The site examined on the DUF3168 domain-containing protein posed a problem of mixed chemistry. Acidic and basic side chains lay among nonpolar ones, across helices, loops and a strand, so a binder had to cover hydrophobic surface without burying charges that lacked a partner. All structures and outcomes described here were computed, and none was checked by experiment.

Target sequence: MTNNSGPIAAARADLADILTRITSIPVLTSIPERLAPPCVVITEGTPLCNADENAHGAVTVRLSITVAVAPTTNALSVARLDSAVDSIVVGMVKEGMFAAVDAYQTIKGADGQAYLAAPITTTIHYTIEKD

Starting nanobody (VHH) sequence: QVQLVESGGGLVQAGGSLRLSCAASGSTSGIRAMGWYRQAPGKQRELVAVINSGGNTEYADSVEGRSTISSDNAKNTVYLQLSSLKPEDTAVYYCNAKMWSGGRRGASEDYWGQGTQVTVSS

Computed backbone of the complex, before any changes:
């Protein structure tokens, strides 16, 4: 399957490749039918994409990364999520990526358990080359 | 294809300063970040500093507080200012460009310069 399409698809693939080098936690490029933490899920940011008004050929793609590790009933759920998020953020910064972590939230896994999850926002900038 | 040319290395006394420069040429529109790595004899190459297109920077702990990475986008050039140099800063310093792959392969198709020697004498 080709991953050589427009900037939005390219951004998802590029982010997934970078995250896979940063963490051993499985990286998914979309929300799966069966969400099974530990996982890192790439979803859209807001706004997902815009052409930059004052930069010819420049496109900005915004993506969100959801990190989930342990069920909320685990006594170490916060500490384990903190550790995973710290590692991912440090790795992203070393790769030259912007990373902003929003407040933790709860998501439901396929096993019926609630998981503590961290949303991380990033941006990807492409220049569409003319000459 | 991106070509990186480093300059500014040399011999300096401990406590001194150096400014390294790296000029990028070729297909530079895909660069997401540029940075500096160094490799001392018998050690693995390690990050020194990185700057992305948004101006965000990151530094290795060993040079935090005594290094500054900056860029001149008009010249496609990044600079590393090193001060308070120590003998353990002796290494070959490599310029690095991190590329967006456009979704085809790994996003970390990195390009490297030839390296410039920095030697800090006591």
């Amino acid at each position: 399957m080709t991953n050589n399409s427009g900037p939005i698809a390219a951004a998802r693939a590029d982010l997934a490749d970078i995250l896979t080098r940063i963490t051993s936690i499985p990286v998914l490029t979309s929300i799966p039918e069966r969400l099974a933490p530990p996982c890192v899920v790439i979803t859209e940011g807001t706004p997902l994409c815009n052409a930059d008004e004052n930069a010819h050929g420049a496109v900005t793609v915004r993506l969100s990364i959801t990190v989930a590790v342990a069920p909320t009933t685990n006594a170490l759920s916060v500490a384990r999520l903190d550790s995973a998020v710290d590692s991912i953020v440090v790795g992203m910064v070393k790769e030259g990526m912007f990373a902003a972590v929003d407040a933790y939230q709860t998501i439901k896994g396929a096993d019926g358990q609630a998981y503590l999850a961290a949303p991380i926002t990033t941006t990807i900038h492409y220049t569409i080359e003319k000459d | 294809q991106v070509q990186l040319v480093e300059s500014g290395g040399g011999l300096v006394q401990a406590g001194g300063s150096l400014r390294l420069s790296c000029a990028a040429s070729g297909s530079t529109s895909g660069i997401r970040a540029m940075g500096w790595y160094r490799q001392a004899p018998g050690k693995q190459r390690e990050l020194v500093a990185v700057i992305n297109s948004g101006g965000n920077t990151e530094y290795a702990d060993s040079v935090e507080g005594r290094s500054t990475i900056s860029s001149d986008n008009a010249k496609n050039t990044v600079y590393l200012q090193l001060s308070s140099l120590k003998p353990e800063d002796t290494a070959v310093y490599y310029c690095n460009a991190k590329m967006w792959s456009g979704g085809r392969r790994g996003a970390s198709e990195d390009y490297w310069g030839q390296g410039t020697q920095v030697t800090v004498s006591s």

Residues were numbered sequentially along each chain, not by an antibody scheme. Each mutant was compared with its parent, the best design up to that point. The starting nanobody could not be placed reliably on the target.

N52->H, in CDR2 of the binder, was predicted to weaken binding. Neither the amide nor the larger imidazole gave a dependable model of the complex, so no contact could account for the difference. The starting design remained the parent.

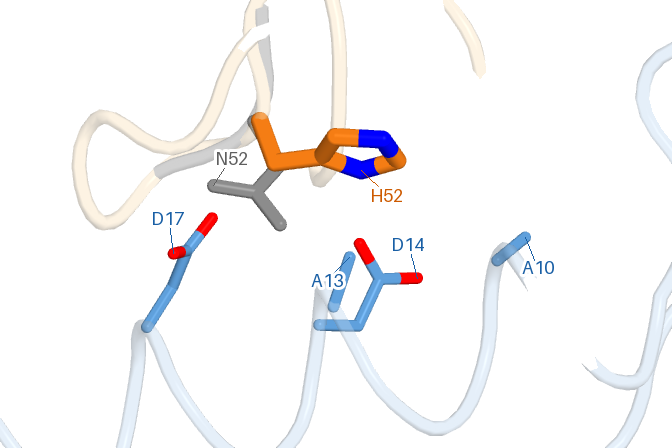
N52->H near target A10, A13, D14 and D17, with the parent laid onto the mutant's pose, the old side chain in gray, the new one in orange and target residues in blue. The close-ups each come from a single predicted structure, whose polar contacts are dashed; the text goes by what most predictions agree on, which may be fewer bonds.

For the binder carrying E58->Y, also in CDR2, the computed association was strongly favored over that of the parent. A defined complex emerged, in which Y58 lay against the target's helical residues V93 and K94. An aromatic ring can cover both a valine and the aliphatic stem of a lysine, which probably suited this patch better than a carboxylate did. This mutant became the parent.

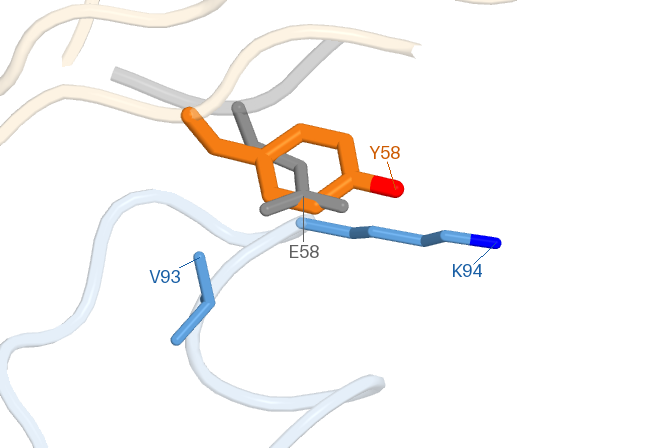
E58->Y beside target V93 and K94.

The A107->G mutant, modelled with the target, appeared to bind about as well as the parent. This CDR3 position had no persistent contact with or without its methyl group, and the change was not kept.

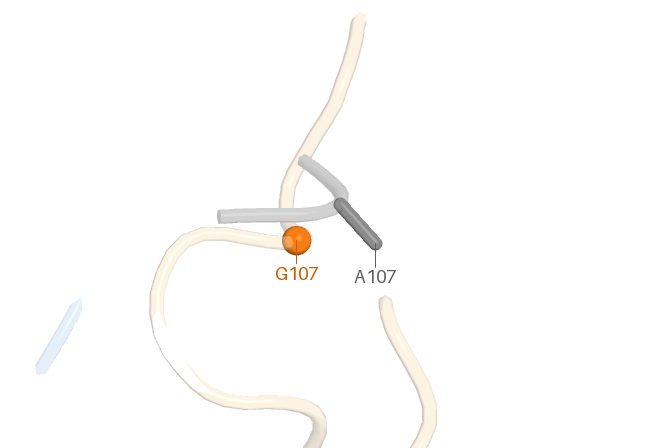
A107->G, with no target residue near enough to be drawn.

According to the model, R105->K in CDR3 likely had little effect on binding. The positive charge was preserved, and neither side chain engaged the target consistently. The parent retained R105.

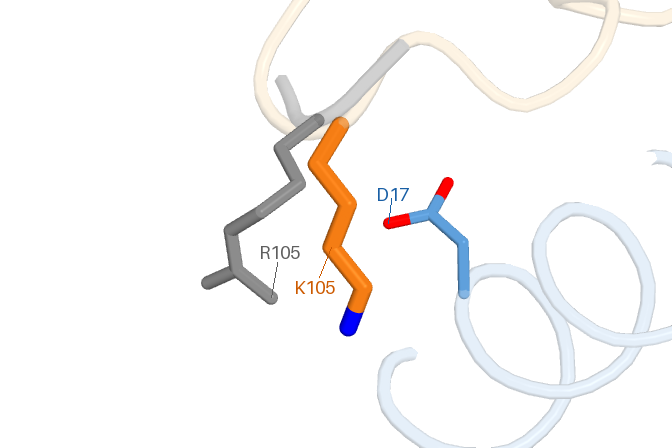
R105->K near target D17.

The combination A33->G/N56->Q/R104->L seemed to help predicted binding. In CDR2, N56 had only grazed target F98, whereas Q56, longer by a methylene, rested on target V93 and F98 and hydrogen-bonded to the backbone of A99. In CDR3, a marginal contact between R104 and target N4 gave way to packing of L104 on target N3. CDR1 position 33 stayed peripheral, brushing target E95 and G96 as alanine and only G96 as glycine.

Neighboring binder residues also adjusted. N52 moved its hydrogen bond from the backbone of target G96 to that of M97, against which it now packed, and Y58 exchanged target V93 for V90. The longer reach of Q56 was a plausible contributor, but no change was tested alone. All three were carried forward.

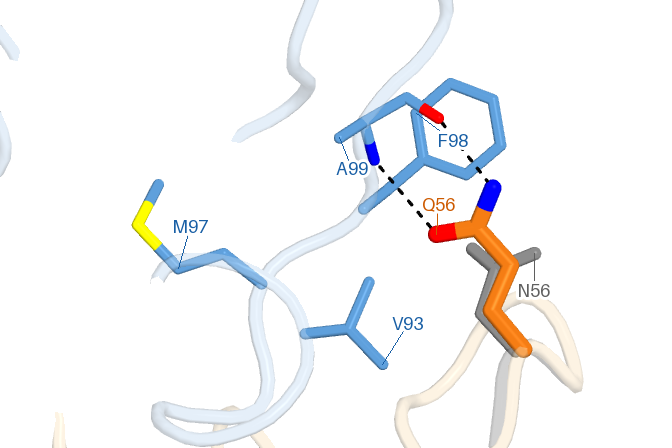
N56->Q with target V93, M97, F98 and A99, the parent laid onto the mutant's pose.

R32->H/Q56->W/W100->Y was predicted to weaken binding severely, and the mutant no longer adopted a reliable pose. In the parent, R32 of CDR1 formed a salt bridge with target E95, hydrogen-bonded to its backbone and packed on I18, although it lay near the like-charged R21. Binder W100, in CDR3, was set against target D14, I18, M97, I124 and Y126, spanning helix, loop and strand.

Histidine is shorter than arginine and mostly neutral, tyrosine offers less ring surface than tryptophan, and an indole at position 56 would hardly reproduce the glutamine's bond to target A99. Any of these could have been responsible, and the set was discarded.

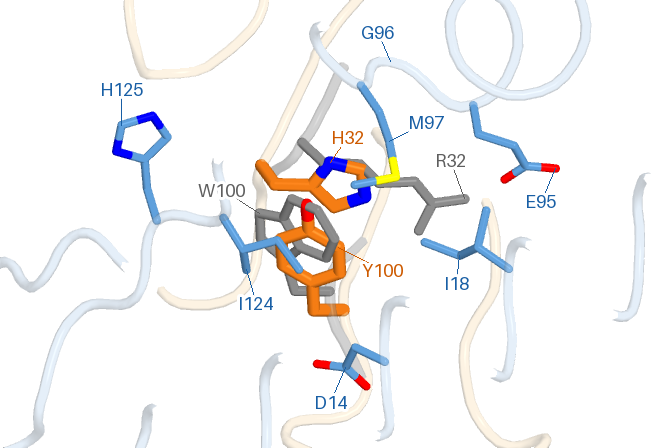
W100->Y and R32->H among target D14, I18, E95, G96, M97, I124 and H125.

With S29->H/Y58->K/L104->A, the modelled association was strongly disfavored relative to the parent, and the placement again became uncertain. S29 in CDR1 had made only slight contact with target strand residues H125 and T127. Lysine at position 58 replaced the ring on target V90 and K94 with a charge that K94 might repel, while alanine removed most of the side chain that had met target N3. These effects could not be separated, and none of the changes was retained.

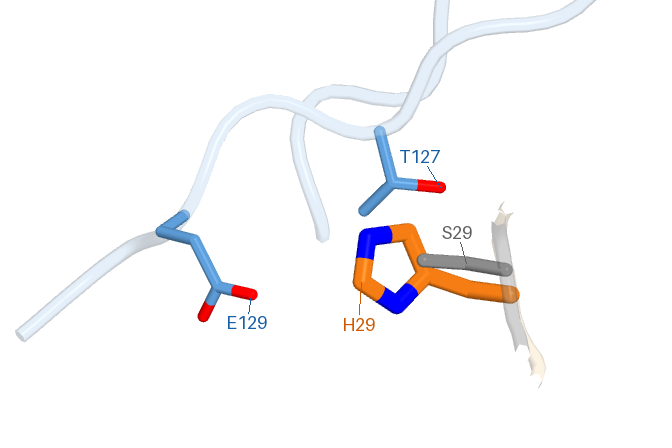
S29->H near target T127 and E129, with the mutant laid onto the parent's pose.

The Y58->G mutant was, in the modelled complex, an apparently weaker binder. Packing on target V90 and K94 was reduced to a glancing contact with V93, and binder W100 lost its contact with target I18. The tyrosine therefore seemed to supply local surface and perhaps to help seat CDR3. The parent was unchanged.

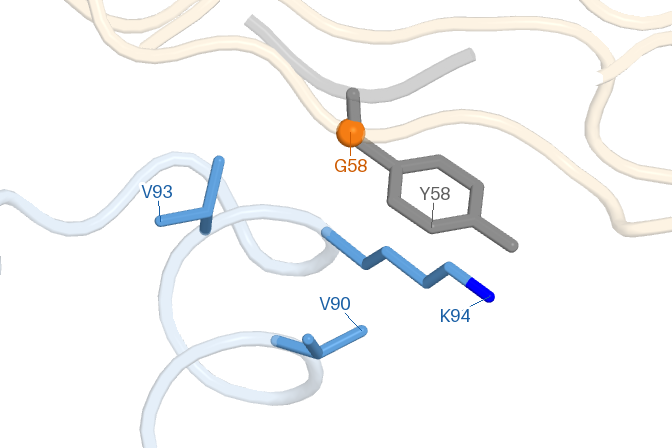
Y58->G with target V90, V93 and K94.

The calculation indicated that Y58->N likely diminished binding by a large margin. Asparagine still packed on target K94 but no longer on V90, and a short polar amide was probably a poor substitute for the ring. The contacts did not explain why it fared worse than glycine. Y58 was kept.

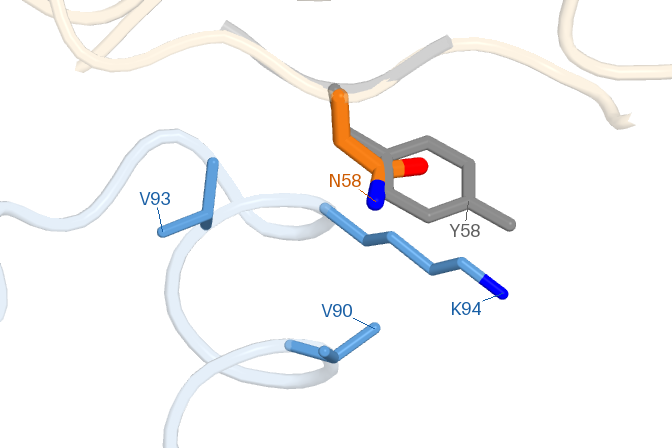
Y58->N with target V90, V93 and K94.

L104->I seemed neutral for predicted binding. Leucine had packed on target N3, whereas its β-branched isomer only skimmed target N3 and D14. Close packing at this position was apparently of little consequence, and the parent kept its leucine.

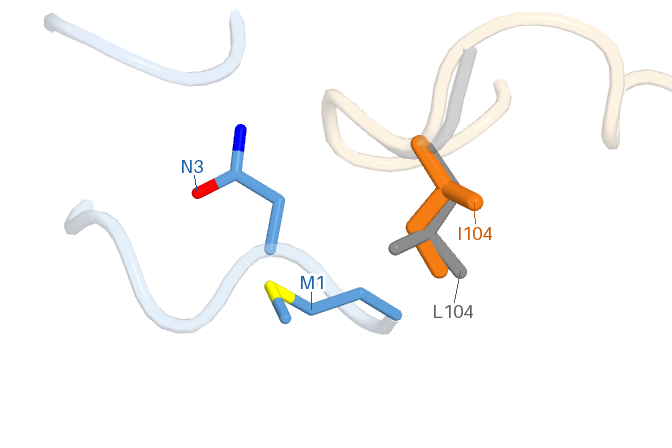
L104->I near target M1 and N3.

Y58->S in the binder weakened the computed binding. Serine lay against target V93 in place of V90 and K94, and binder W100 again parted from target I18, as it had in the glycine mutant. A hydroxyl on a short side chain evidently could not stand in for tyrosine, and the change was dropped.

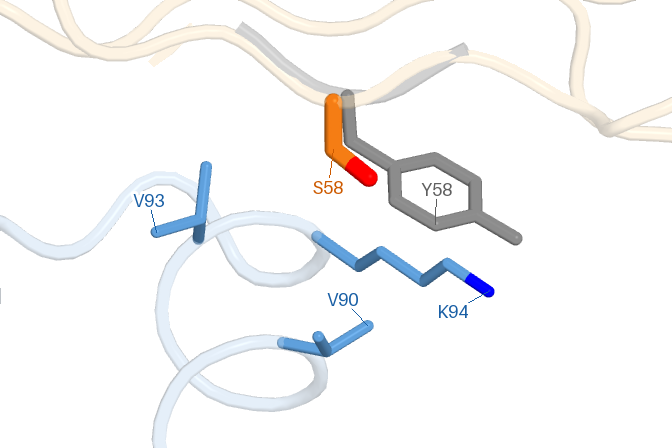
Y58->S with target V90, V93 and K94.

For the binder carrying K98->Y in CDR3, the predicted association was much less favorable than for the parent. K98 had packed on target E95, and the mutant yielded no trustworthy pose. Although the lysine formed no salt bridge, its flexible, positive side chain probably suited this acidic neighbor better than a rigid, bulky ring. K98 was retained.

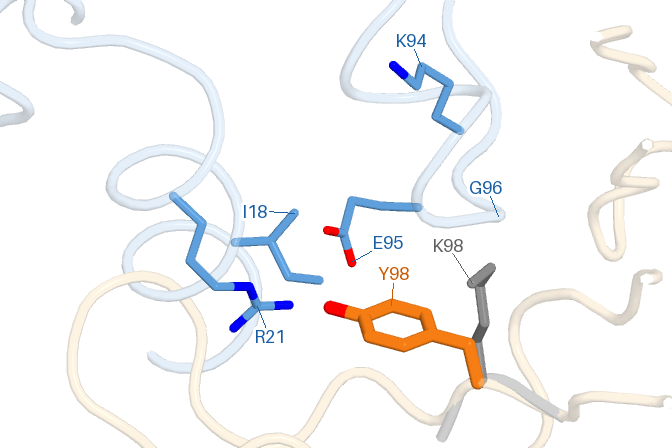
K98->Y near target I18, R21, K94, E95 and G96, with the mutant laid onto the parent's pose.

Modelled with the target, the R32->S mutant appeared to be a weaker binder. Serine only brushed target G96, giving up the arginine's salt bridge and backbone hydrogen bond to E95 and its packing on I18. Elsewhere in the binder, V50 lost contact with target K94, and S101 lost its hydrogen bonds to target D14. The pairing with E95 thus seemed to outweigh any repulsion from target R21, and R32 stayed.

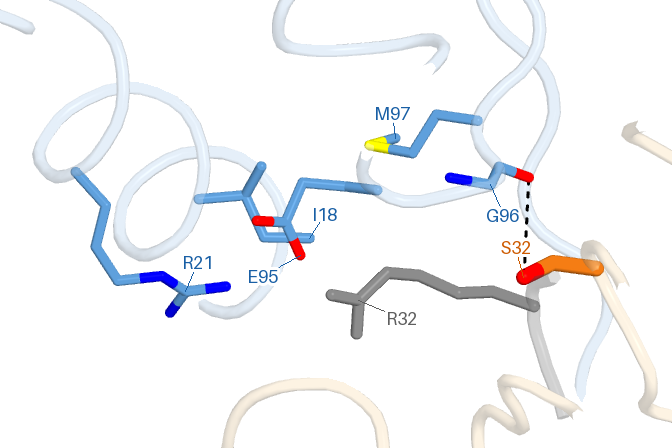
R32->S with target I18, R21, E95, G96 and M97.

By the model's account, V50->L/Y58->H/G103->Y likely reduced binding sharply. In CDR2, L50 packed on target K94 as valine had, and H58 contacted target V93 and K94 instead of V90 and K94. In CDR3, G103 had hydrogen-bonded through its backbone to target D14, whereas Y103 lacked that bond and lay against target G6, P7, A10, Y126 and I128. Binder E109 also gained a salt bridge with target R21.

The added contacts therefore did not make a better predicted interface. Loss of the glycine's bond or of the tyrosine at position 58 may have outweighed them, but the causes were not isolated. The set was not adopted.

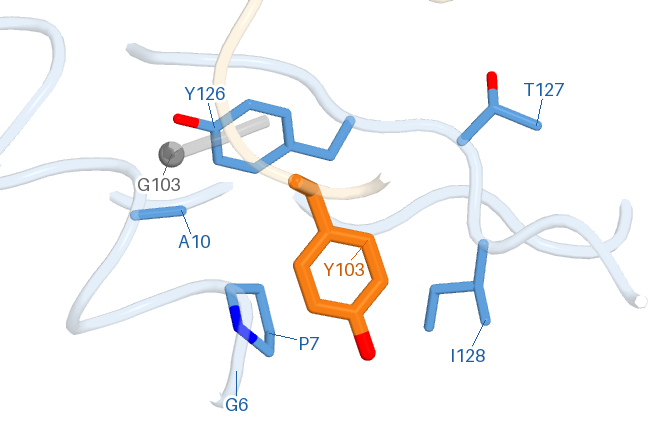
G103->Y with target G6, P7, A10, Y126, T127 and I128, the parent laid onto the mutant's pose.

A107->G, made this time in the parent carrying G33, Q56 and L104, seemed to improve predicted binding. Alanine had no lasting contact, whereas glycine lightly touched target D14, D17, I18 and R21, and the backbone of binder G106 gained hydrogen bonds to target D17 and R21. Binder R32 no longer packed on target I18 or lay close to R21.

Removing the methyl group probably let CDR3 settle against the helix, and less repulsion between the arginines may also have helped. Since the same change had been neutral earlier, its value appeared to depend on the surrounding sequence. It was carried forward.

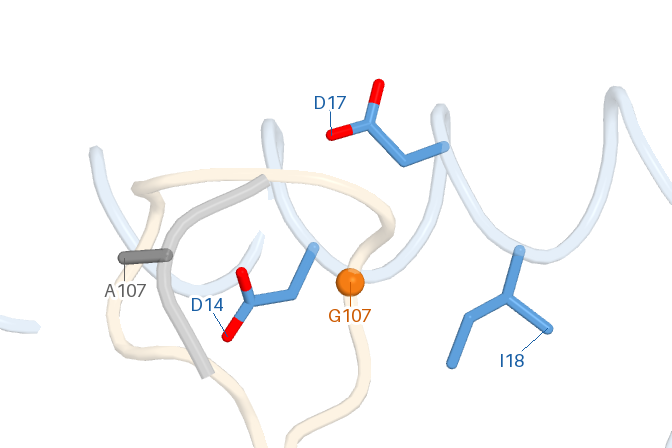
A107->G with target D14, D17 and I18, the parent laid onto the mutant's pose.

The best design overall carried A33->G/N56->Q/E58->Y/R104->L/A107->G. It had a confidently modelled interface and was predicted to bind far better than the starting nanobody.

Final sequence: QVQLVESGGGLVQAGGSLRLSCAASGSTSGIRGMGWYRQAPGKQRELVAVINSGGQTYYADSVEGRSTISSDNAKNTVYLQLSSLKPEDTAVYYCNAKMWSGGLRGGSEDYWGQGTQVTVSS

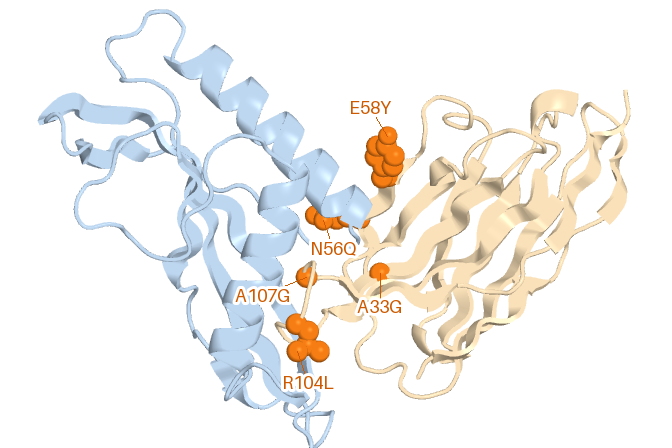
The final complex, with the target in pale blue, the binder in pale orange and the side chains that differ from the start as orange spheres.

Taken together, the predictions favored nonpolar cover for the target's V90 and K94, with binder Y58 on both and V50 and framework L47 also against K94. Tyrosine outperformed glutamate, glycine, serine and asparagine at position 58. Beside target E95, the predictions favored long, basic side chains, R32 for the salt bridge and K98 for packing. The amides of binder N52 and Q56 bonded to the target backbone at M97 and A99, and the large ring of W100 covered the surface formed by target I18, M97, I124 and Y126, although these roles rested mainly on contacts rather than isolated changes.

Along the target helix bearing D14, D17 and R21, the models favored small CDR3 residues with accessible backbones: S101, G102, G103 and G106 supplied hydrogen bonds, helped by glycine at position 107. Positions 104 and 105 tolerated conservative changes. The predictions argued against small or short polar residues at position 58, shortening R32, placing a ring at position 98 and, less conclusively, adding bulk to the glycine-rich part of CDR3.